# A nanobody against a plasmid stabilization protein: which changes help?

## What is the target?

The target is a plasmid stabilization system protein from Gammaproteobacteria, and the sequence shown may be one domain of it. The binder is a nanobody, a single antibody domain that reaches its target mainly through three loops, CDR1, CDR2 and CDR3. Every structure here is computed, as is the direction of every change in binding, and no measurement has confirmed either.

Target sequence: MRFEYSFAFRDQLHDRFYYLARHIGQIATQELLDSFIAGFEGRVNGHPESTPLCIEAADLGFTTYHDYVDPKLQLRAIYRFSESEGIVYPLLFLSTKQSIRQALIQYCLRQ

Starting binder, the first reference: QVQLQESGGGLVQPGGSLRLSCAASGTISNILFTGWYRQAPGKERELVASIIFDDFKVYAESVEGRFTISRDNVKNTLYLQMNSLKPEDTAMYYCRDRYTNSWGQGTQVTVSS

Folding the sequences together gives this model.
Amino acid sequence: MRFEYSFAFRDQLHDRFYYLARHIGQIATQELLDSFIAGFEGRVNGHPESTPLCIEAADLGFTTYHDYVDPKLQLRAIYRFSESEGIVYPLLFLSTKQSIRQALIQYCLRQ
Amino acid sequence: QVQLQESGGGLVQPGGSLRLSCAASGTISNILFTGWYRQAPGKERELVASIIFDDFKVYAESVEGRFTISRDNVKNTLYLQMNSLKPEDTAMYYCRDRYTNSWGQGTQVTVSS
């Protein structure tokens, strides 16, 4: 299964790296974020629809978006799956404290 | 699975340049952390540079502006171009991908007058 990360996702991960690196150092930050990505890809590989639907996205008309949460890391990925392509599209990388609705609105308006 | 082998180290004068290579026996993932680390005697191993996805690069503050990480996906090779080398860059250099469970032997870089 192939993953194609959006520019928004990449920028958000980059911003999180710089924030965390100032507090826990670059090595610990790289291990933490790599662990999140590995857990995310491991969960959705072969089973991309096994995570809950994103309710906030459904309220905006996007009824096929999914919400992956790592509760230990307090991080999440909002993604969609294209069955015809066999591609997972991770759209947003957020902390669990960020507003999913506001992040989705900003993402959609900038498309 | 990926096996990584470092090369390109050597003895160089201050201000000199070296290019390190990390050859991979499998496909280096474009989605995961791939990077260079170094360890000087008596010190802890530190991140030097990493590339995340295919376009986001991270550098230690001590090497930013002097070192450049790059990847050749056709050759499955990770590079570290080291310019303006200083004596404090002397260390054993290692490459790593997230699937590598152990550190290899590395390649020695020595910067000395």

Residues are numbered sequentially along each chain as shown, not by an antibody numbering scheme.

## What does the site look like?

The site is mostly helical, with Tyr5 joining from a loop. Target residues Phe9, Leu13, Phe17, Leu33 and Ile37 offer greasy surface. Arg10 is positively charged, Asp34 and Glu41 are negatively charged, and His14 and Gln30 are polar.

In the starting model, the binder's CDR1 places Ile31 on target Tyr5, and Phe33 against target Gln30, Leu33 and Asp34. In CDR2, Phe53 covers Tyr5, Phe9, Arg10 and Leu13, Phe56 meets His14, Val58 meets Phe17, and Asp55 forms a salt bridge with Arg10. In CDR3, Arg98 forms salt bridges with Asp34 and Glu41. Framework residue Tyr37 hydrogen-bonds to Gln30.

## 1. Binder positions 50 and 56

Does binding survive asparagine in place of Ser50 and threonine in place of Phe56 intact?

Prediction: No, it weakens. Both positions are in CDR2. In the reference, Ser50 only grazes target Gln30, while Phe56 rests on His14. The candidate's pose is too uncertain to show what replaces these contacts. Threonine is smaller than phenylalanine and lacks its ring, so lost contact with His14 may contribute, but the edits are not separated. The reference is unchanged.

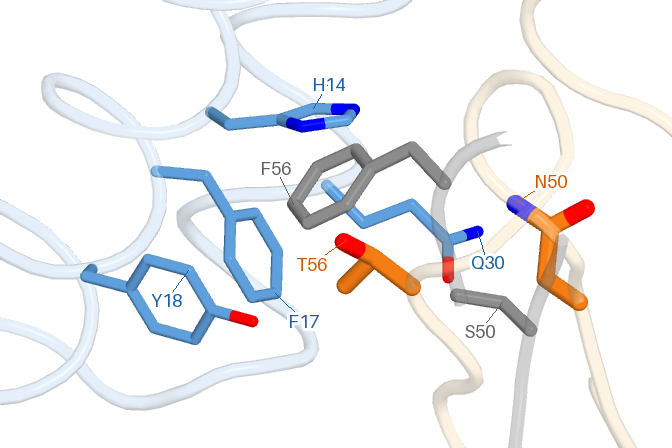
Asparagine in place of Ser50 and threonine in place of Phe56, with the old side chains gray, the new ones orange, and target residues His14, Phe17, Tyr18 and Gln30 blue. Throughout, dashed lines are the polar contacts of just the one model drawn; the text goes by what most predictions agree on, which may be fewer bonds.

## 2. Binder positions 53 and 56

What's the effect of asparagine in place of Phe53 and serine in place of Phe56 on binding to the target?

Prediction: Negative. These CDR2 phenylalanines cover a run of the target in the reference: Phe53 touches Tyr5, Phe9, Arg10 and Leu13, and Phe56 touches His14. No trustworthy contacts can be read for the replacements. Both are smaller and more polar, so they probably cover the greasy residues less well, though the share of each edit is unknown. Neither is kept.

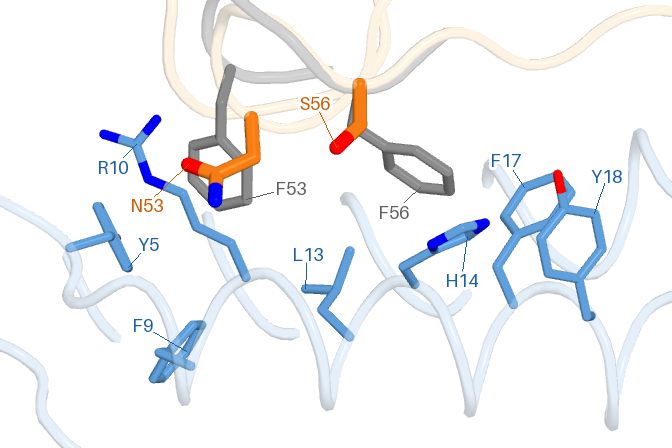
Asparagine in place of Phe53 and serine in place of Phe56, laid onto the earlier design's pose, near target Tyr5, Phe9, Arg10, Leu13, His14, Phe17 and Tyr18.

## 3. Binder positions 33 and 98

Consider tyrosine in place of Phe33 and isoleucine in place of Arg98. Does the pair raise, lower, or preserve binding to the target?

Prediction: Lowers it. In the reference, Phe33 in CDR1 lies against target Gln30, Leu33 and Asp34, and Arg98 in CDR3 pairs its positive charge with Asp34 and Glu41. The new pose is not reliable enough to compare. Isoleucine has no charge and cannot form those salt bridges, which is a plausible reason for the loss, but the tyrosine edit may also matter. The reference stands.

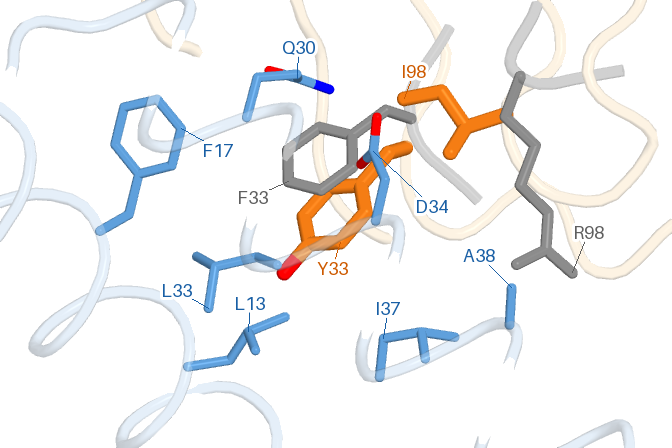
Tyrosine in place of Phe33 and isoleucine in place of Arg98, near target Leu13, Phe17, Gln30, Leu33, Asp34, Ile37 and Ala38.

## 4. Binder positions 33 and 50

Does binding survive arginine in place of Phe33 and aspartate in place of Ser50 intact?

Prediction: No, it weakens. Phe33 touches target Gln30, Leu33 and Asp34 in the reference, and Ser50 lightly touches Gln30. An arginine near Asp34 might look attractive on charge alone, yet the model settles on no dependable arrangement. The contacts therefore do not explain the result, and either edit could be responsible. Phe33 and Ser50 remain.

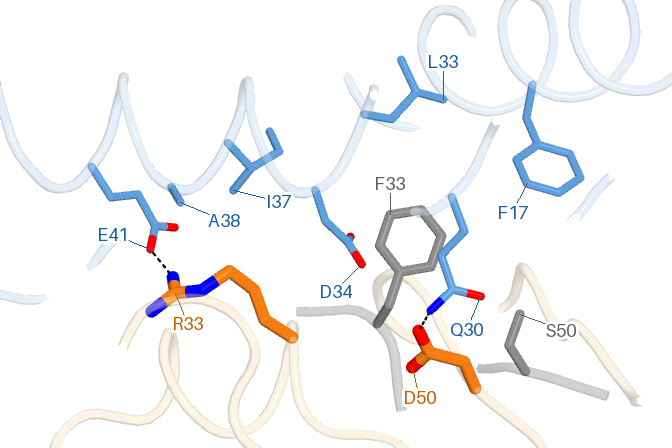
Arginine in place of Phe33 and aspartate in place of Ser50, near target Phe17, Gln30, Leu33, Asp34, Ile37, Ala38 and Glu41.

## 5. Binder positions 33 and 58

What's the effect of threonine in place of Phe33 and phenylalanine in place of Val58 on binding to the target?

Prediction: Negative. The edits pull in opposite directions on size: CDR1 loses a ring that meets target Gln30, Leu33 and Asp34, while CDR2 gains one where Val58 meets Phe17. The resulting pose is too doubtful to say whether either new side chain finds a partner. Nothing here shows which edit does the harm, and the reference carries on as before.

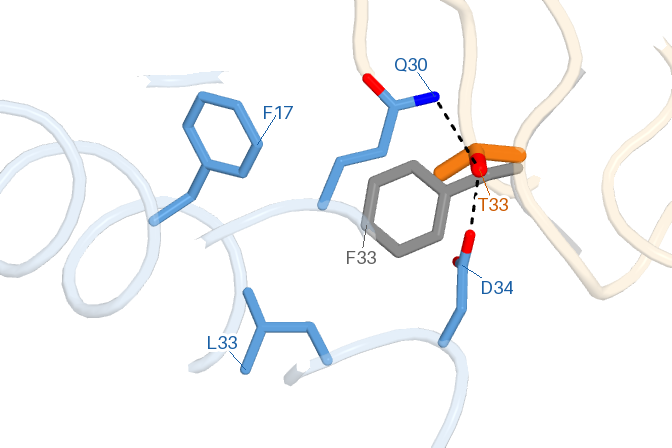
Threonine in place of Phe33, near target Phe17, Gln30, Leu33 and Asp34.

## 6. Binder positions 54 and 55

Consider glutamine in place of Asp54 and asparagine in place of Asp55. Does the pair raise, lower, or preserve binding to the target?

Prediction: Lowers it. These neighbors are in CDR2. Asp55 forms a salt bridge with target Arg10 in the reference, while Asp54 has no steady contact. Asparagine and glutamine are polar but uncharged, so neither can offer Arg10 a negative charge, and that loss is the likely reason. The candidate's own contacts cannot be read with confidence. Both aspartates stay.

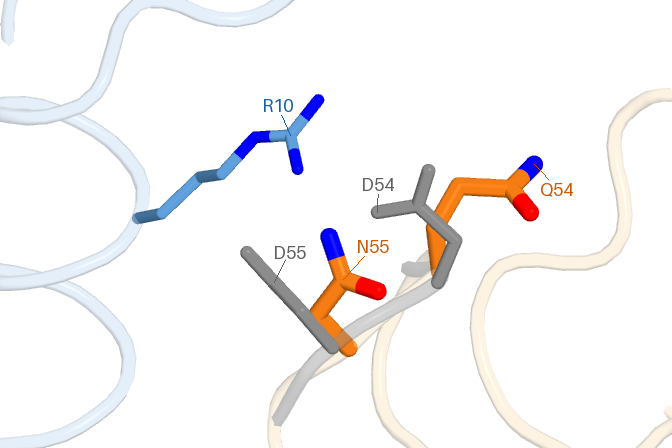
Glutamine in place of Asp54 and asparagine in place of Asp55, laid onto the earlier design's pose, near target Arg10.

## 7. Binder positions 33 and 56

Does binding survive serine in place of Phe33 and isoleucine in place of Phe56 intact?

Prediction: Yes, and it improves. Phe33 gives up its contact with target Leu33, but Ser33 hydrogen-bonds to Gln30 and Asp34 through its side chain, and to Asp34 again through its backbone. Ile56 keeps the contact with His14 and adds Phe17. The pose also shifts: Ile52 reaches Gln30, and Asp55 hydrogen-bonds to His14, while Phe53 gains His14 but loses Tyr5 and Phe9.

Serine's polarity suits Gln30 and Asp34, and isoleucine's greasy side chain suits Phe17, so both edits may help, but they are not tested apart. Ser33 and Ile56 both enter the new reference.

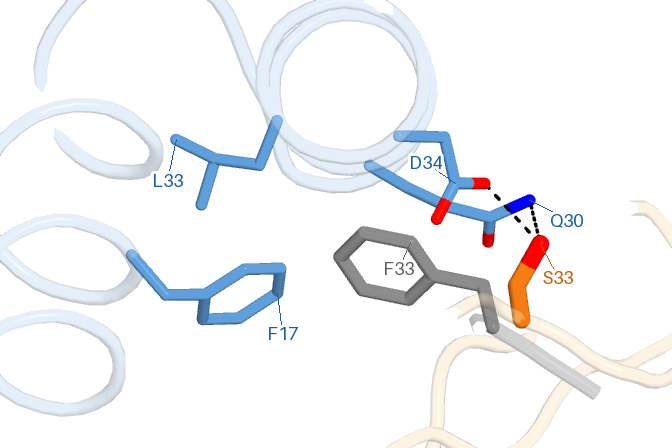
Serine in place of Phe33, near target Phe17, Gln30, Leu33 and Asp34.

## 8. Binder position 56

What's the effect of serine in place of Ile56 on binding to the target?

Prediction: Negative. Ile56 sits against target His14 and Phe17 in the reference. Ser56 makes a hydrogen bond to His14 but no longer touches Phe17, although nearby Phe53 picks up a contact there. With only one edit, the comparison is cleaner: the polar contact does not seem to make up for the lost greasy one. Ile56 is retained.

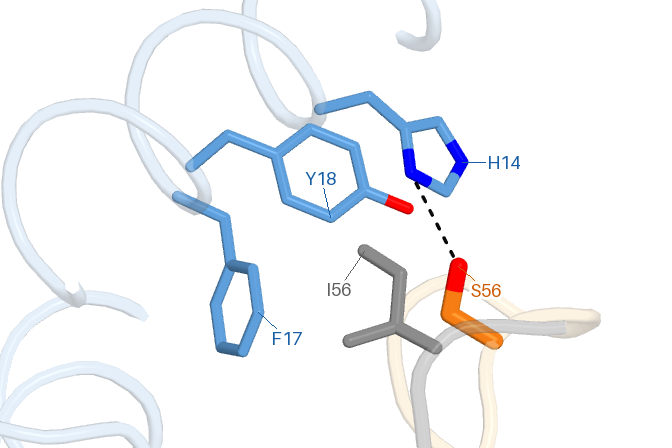
Serine in place of Ile56, near target His14, Phe17 and Tyr18.

## 9. Binder positions 50 and 58

Consider aspartate in place of Ser50 and isoleucine in place of Val58. Does the pair raise, lower, or preserve binding to the target?

Prediction: Lowers it, by a large margin. In the reference, Ser50 now hydrogen-bonds to target Gln30, and Val58 touches Phe17, Gln26 and Ile27. No convincing pose emerges for the candidate. Isoleucine is only a little larger than valine, so the new negative charge at position 50 is the more drastic change, but the pair leaves the cause open. Ser50 and Val58 remain.

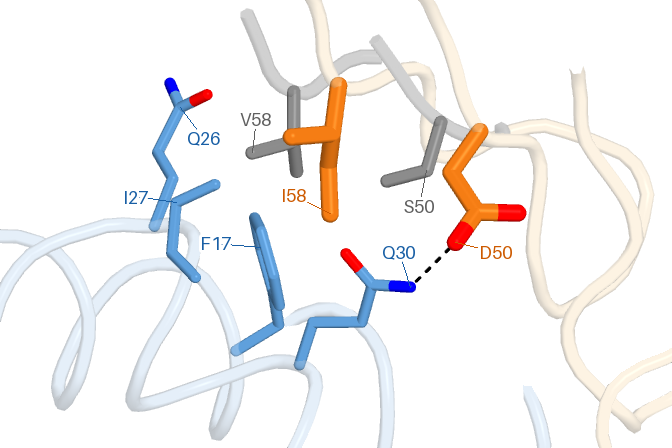
Aspartate in place of Ser50 and isoleucine in place of Val58, near target Phe17, Gln26, Ile27 and Gln30.

## 10. Binder position 58

Does binding survive serine in place of Val58 intact?

Prediction: No, it weakens. Val58, near the end of CDR2, touches target Phe17, Gln26 and Ile27. Ser58 keeps only Gln26. The backbone of neighboring Tyr59 adds a hydrogen bond to Gln26, but this does not rescue the prediction. Serine is smaller and more polar than valine, which probably suits Phe17 and Ile27 poorly. Val58 is kept.

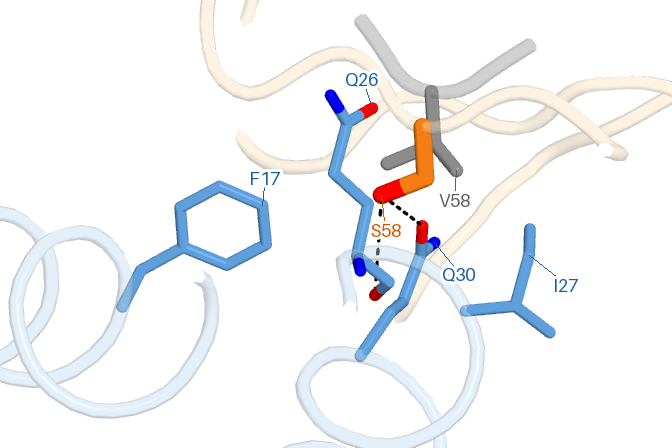
Serine in place of Val58, near target Phe17, Gln26, Ile27 and Gln30.

## 11. Binder positions 50 and 99

What's the effect of phenylalanine in place of Ser50 and phenylalanine in place of Tyr99 on binding to the target?

Prediction: Negative, and strongly so. In the reference, Ser50 hydrogen-bonds to target Gln30, and Tyr99 in CDR3 hydrogen-bonds to Glu41. Phenylalanine has no hydroxyl, so neither replacement can make such a bond through its side chain. That may explain the drop, though the bulk added at position 50 could matter too, and the pose is too unsure to tell. Both edits are dropped.

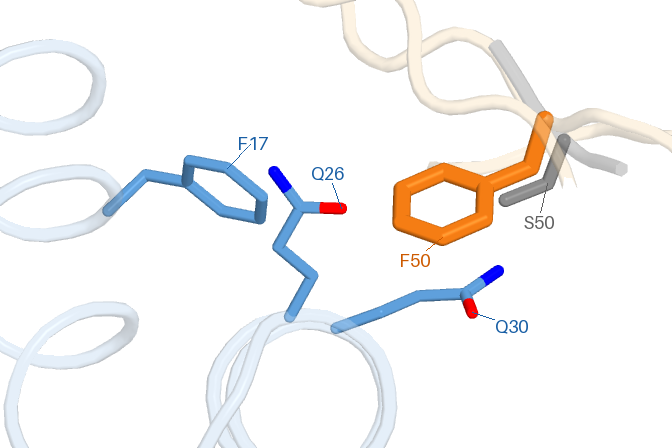
Phenylalanine in place of Ser50, near target Phe17, Gln26 and Gln30.

## 12. Binder positions 33 and 56

Consider phenylalanine in place of Ser33 and leucine in place of Ile56. Does the pair raise, lower, or preserve binding to the target?

Prediction: Lowers it. Phe33 gains broad contact with target Leu13, Gln30, Leu33, Asp34 and Ile37, and Leu56 keeps His14 and Phe17 while adding Tyr18. What disappears is Ser33's set of hydrogen bonds to Gln30 and Asp34. The pose shifts as well, and Ile31 loses Tyr5 and Ile37. Losing the polar contacts may outweigh the added greasy ones, but the edits are not separated. Ser33 and Ile56 stay.

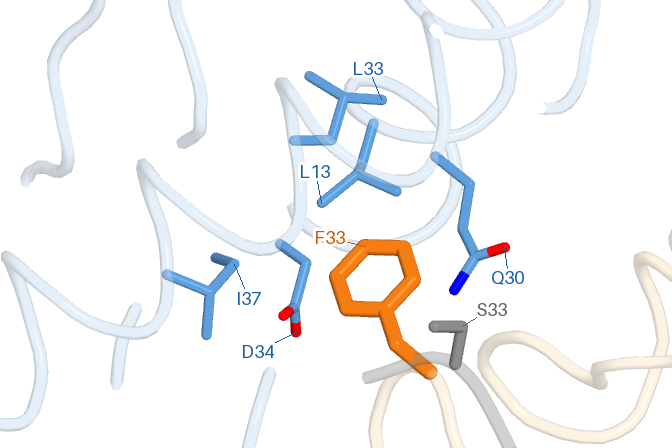
Phenylalanine in place of Ser33, near target Leu13, Gln30, Leu33, Asp34 and Ile37.

## 13. Binder position 56

Does binding survive alanine in place of Ile56 intact?

Prediction: No, it weakens. Ile56 touches target His14 and Phe17, whereas Ala56 has only a faint contact with Tyr18. The pose shifts, Asp55 loses its hydrogen bond to His14, and the backbone of Ser33 loses its bond to Asp34. Phe53 does gain Phe17. Alanine is greasy but small, so it probably cannot fill the space isoleucine fills. The reference keeps Ile56.

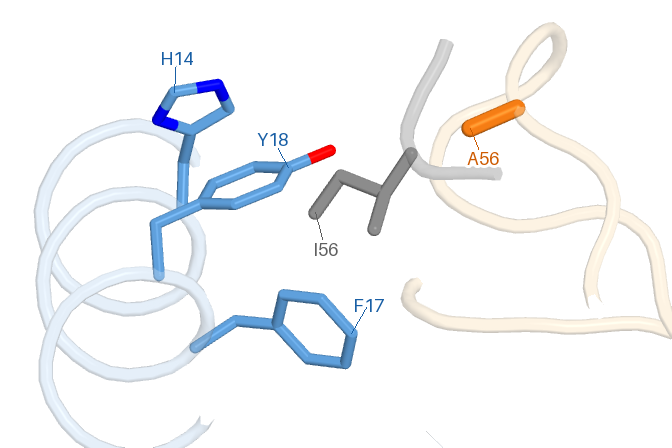
Alanine in place of Ile56, near target His14, Phe17 and Tyr18.

## 14. Binder positions 31 and 59

What's the effect of leucine in place of Ile31 and arginine in place of Tyr59 on binding to the target?

Prediction: Negative. In the reference, Ile31 in CDR1 touches target Tyr5, Leu13 and Ile37; Leu31 keeps only Tyr5. Tyr59 has a marginal contact with Gln26, and Arg59 has no steady one. The narrower greasy contact at position 31 is the clearest change, although the arginine edit cannot be excluded as a cause. Ile31 and Tyr59 remain.

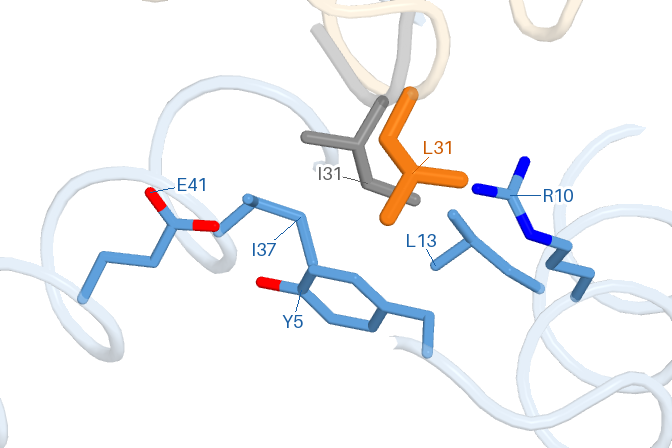
Leucine in place of Ile31, near target Tyr5, Arg10, Leu13, Ile37 and Glu41.

## 15. Binder position 52

Consider phenylalanine in place of Ile52. Does it raise, lower, or preserve binding to the target?

Prediction: Raises it, by a large margin. Ile52, in CDR2, touches only target Gln30. Phe52 keeps that contact and adds Leu13, Leu33 and Asp34. Around it, Phe53 regains Tyr5 and Phe9, and Leu32 reaches Ala38. There are costs: the side chain of Ser33 loses its hydrogen bond to Gln30, and Asp55 loses the one to His14.

The larger aromatic side chain probably covers more of the greasy surface. As the only edit, it can be credited with the predicted gain, and Phe52 joins the reference.

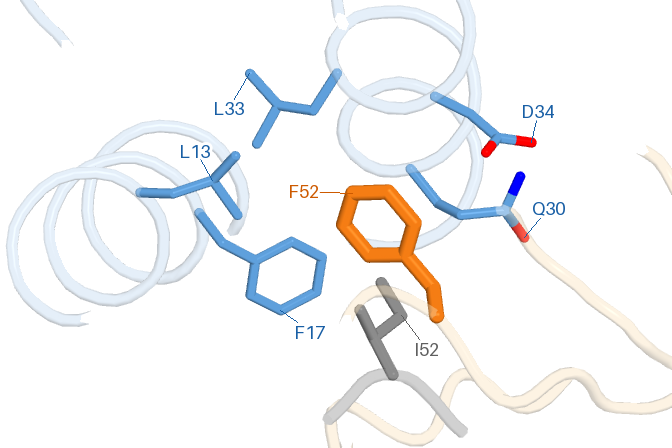
Phenylalanine in place of Ile52, near target Leu13, Phe17, Gln30, Leu33 and Asp34.

## 16. Binder positions 53 and 57

Does binding survive leucine in place of Phe53 and leucine in place of Lys57 intact?

Prediction: Yes, intact. Phe53 touches target Tyr5, Phe9, Arg10, Leu13 and Ile37, and its backbone hydrogen-bonds to His14. Leu53 touches only Leu13 and His14. Other residues adjust: Asn30 hydrogen-bonds to Arg10, Ile31 reaches Ile37, and Phe52 gains Phe17 but loses Gln30 and Asp34. These gains may offset the losses. Position 57 barely meets Gln26 with either residue. With no predicted advantage, neither edit is adopted.

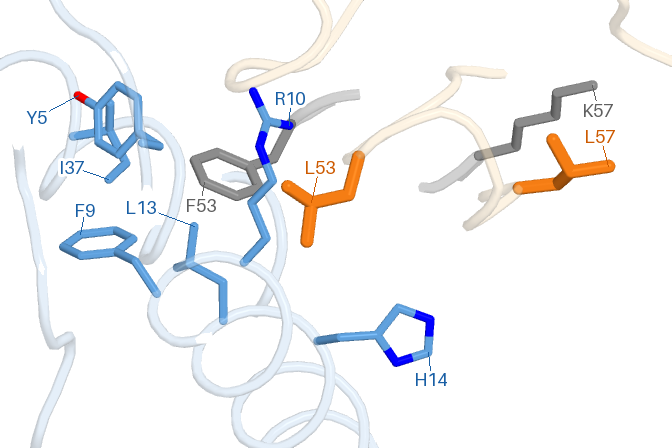
Leucine in place of Phe53 and leucine in place of Lys57, near target Tyr5, Phe9, Arg10, Leu13, His14 and Ile37.

## 17. Binder position 53

What's the effect of lysine in place of Phe53 on binding to the target?

Prediction: Negative, and strongly so. Lys53 forms a salt bridge with target Glu41 but gives up Phe53's contacts with Tyr5, Phe9, Arg10, Leu13 and Ile37. The pose shifts, and Ile31 and Leu32 lose greasy contacts too. A charged side chain is a poor stand-in for an aromatic one on this surface, and the new salt bridge does not appear to compensate. Phe53 stays.

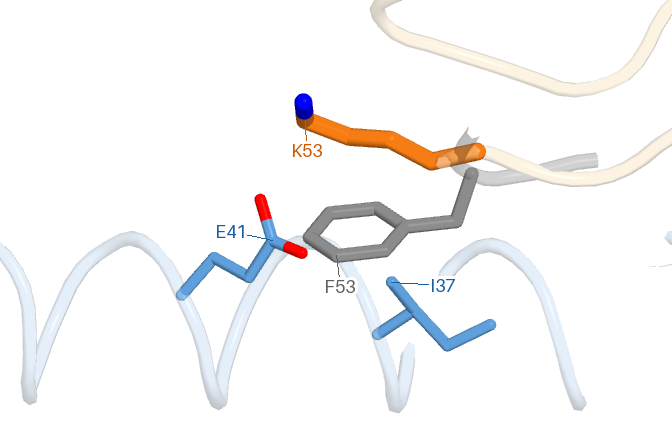
Lysine in place of Phe53, with the old binder laid onto the new pose, near target Ile37 and Glu41.

## 18. Binder position 53

Consider leucine in place of Phe53, with Lys57 left alone. Does it raise, lower, or preserve binding to the target?

Prediction: Preserves it. As when leucine is present at both positions, Leu53 touches target Leu13 and His14, Asn30 hydrogen-bonds to Arg10, and Phe52 loses Gln30 and Asp34. Ile31 gains Leu13 and Ile37. Leucine is smaller than phenylalanine but still greasy, which may be why it is tolerated. The reference keeps Phe53.

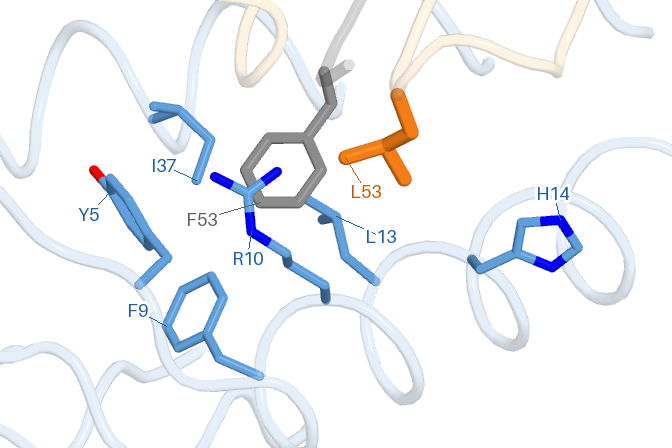
Leucine in place of Phe53, near target Tyr5, Phe9, Arg10, Leu13, His14 and Ile37.

## Which design comes out best?

The best design is the reference carrying Ser33, Phe52 and Ile56. It is predicted to bind far better than the starting binder, with moderate confidence in its modelled interface.

Final binder: QVQLQESGGGLVQPGGSLRLSCAASGTISNILSTGWYRQAPGKERELVASIFFDDIKVYAESVEGRFTISRDNVKNTLYLQMNSLKPEDTAMYYCRDRYTNSWGQGTQVTVSS

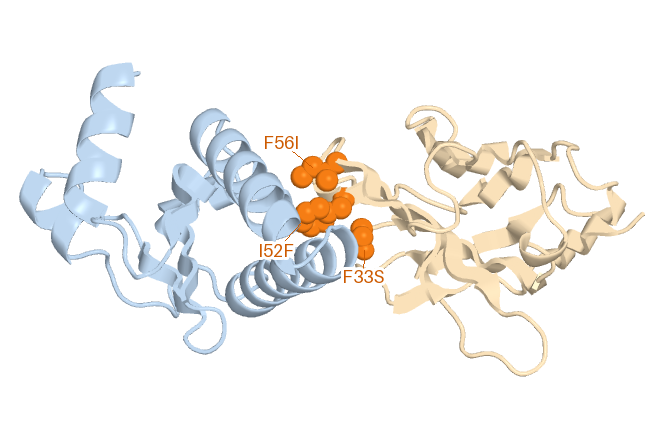
The whole final complex, with the target pale blue, the binder pale orange, and the side chains that differ from the start shown as orange spheres.

## What does this target want from a binder?

The predictions favor a greasy CDR2 center. Position 52 wants a large aromatic: phenylalanine clearly beats isoleucine there. Position 53 accepts phenylalanine or leucine about equally, while lysine is strongly disfavored. Position 56 favors isoleucine over serine or alanine; leucine is tried only alongside another edit, so its standing is unclear. Position 58 favors valine over serine, and larger replacements there remain unresolved.

Polar and charged partners matter around that center. Serine at position 33 suits Gln30 and Asp34 on the target, though its benefit is never separated from the edits at position 56. Serine at position 50 hydrogen-bonds to Gln30, and every candidate that replaces it fares worse, always with a second edit present. An acid at position 54 or 55 can answer target Arg10: the final model uses Asp54, the starting one Asp55, and neutralizing both is unfavorable. Arg98 pairs with Asp34, and the one candidate without it does worse, again with another edit present. Ile31 is best left alone on similar, shared evidence.

What should be avoided is trading greasy contact for a lone polar or charged one where the target is greasy, as with serine at 56 or lysine at 53. Contact breadth alone is not a reliable guide either: phenylalanine at 33 touches more of the target than serine, yet its candidate is predicted to be weaker.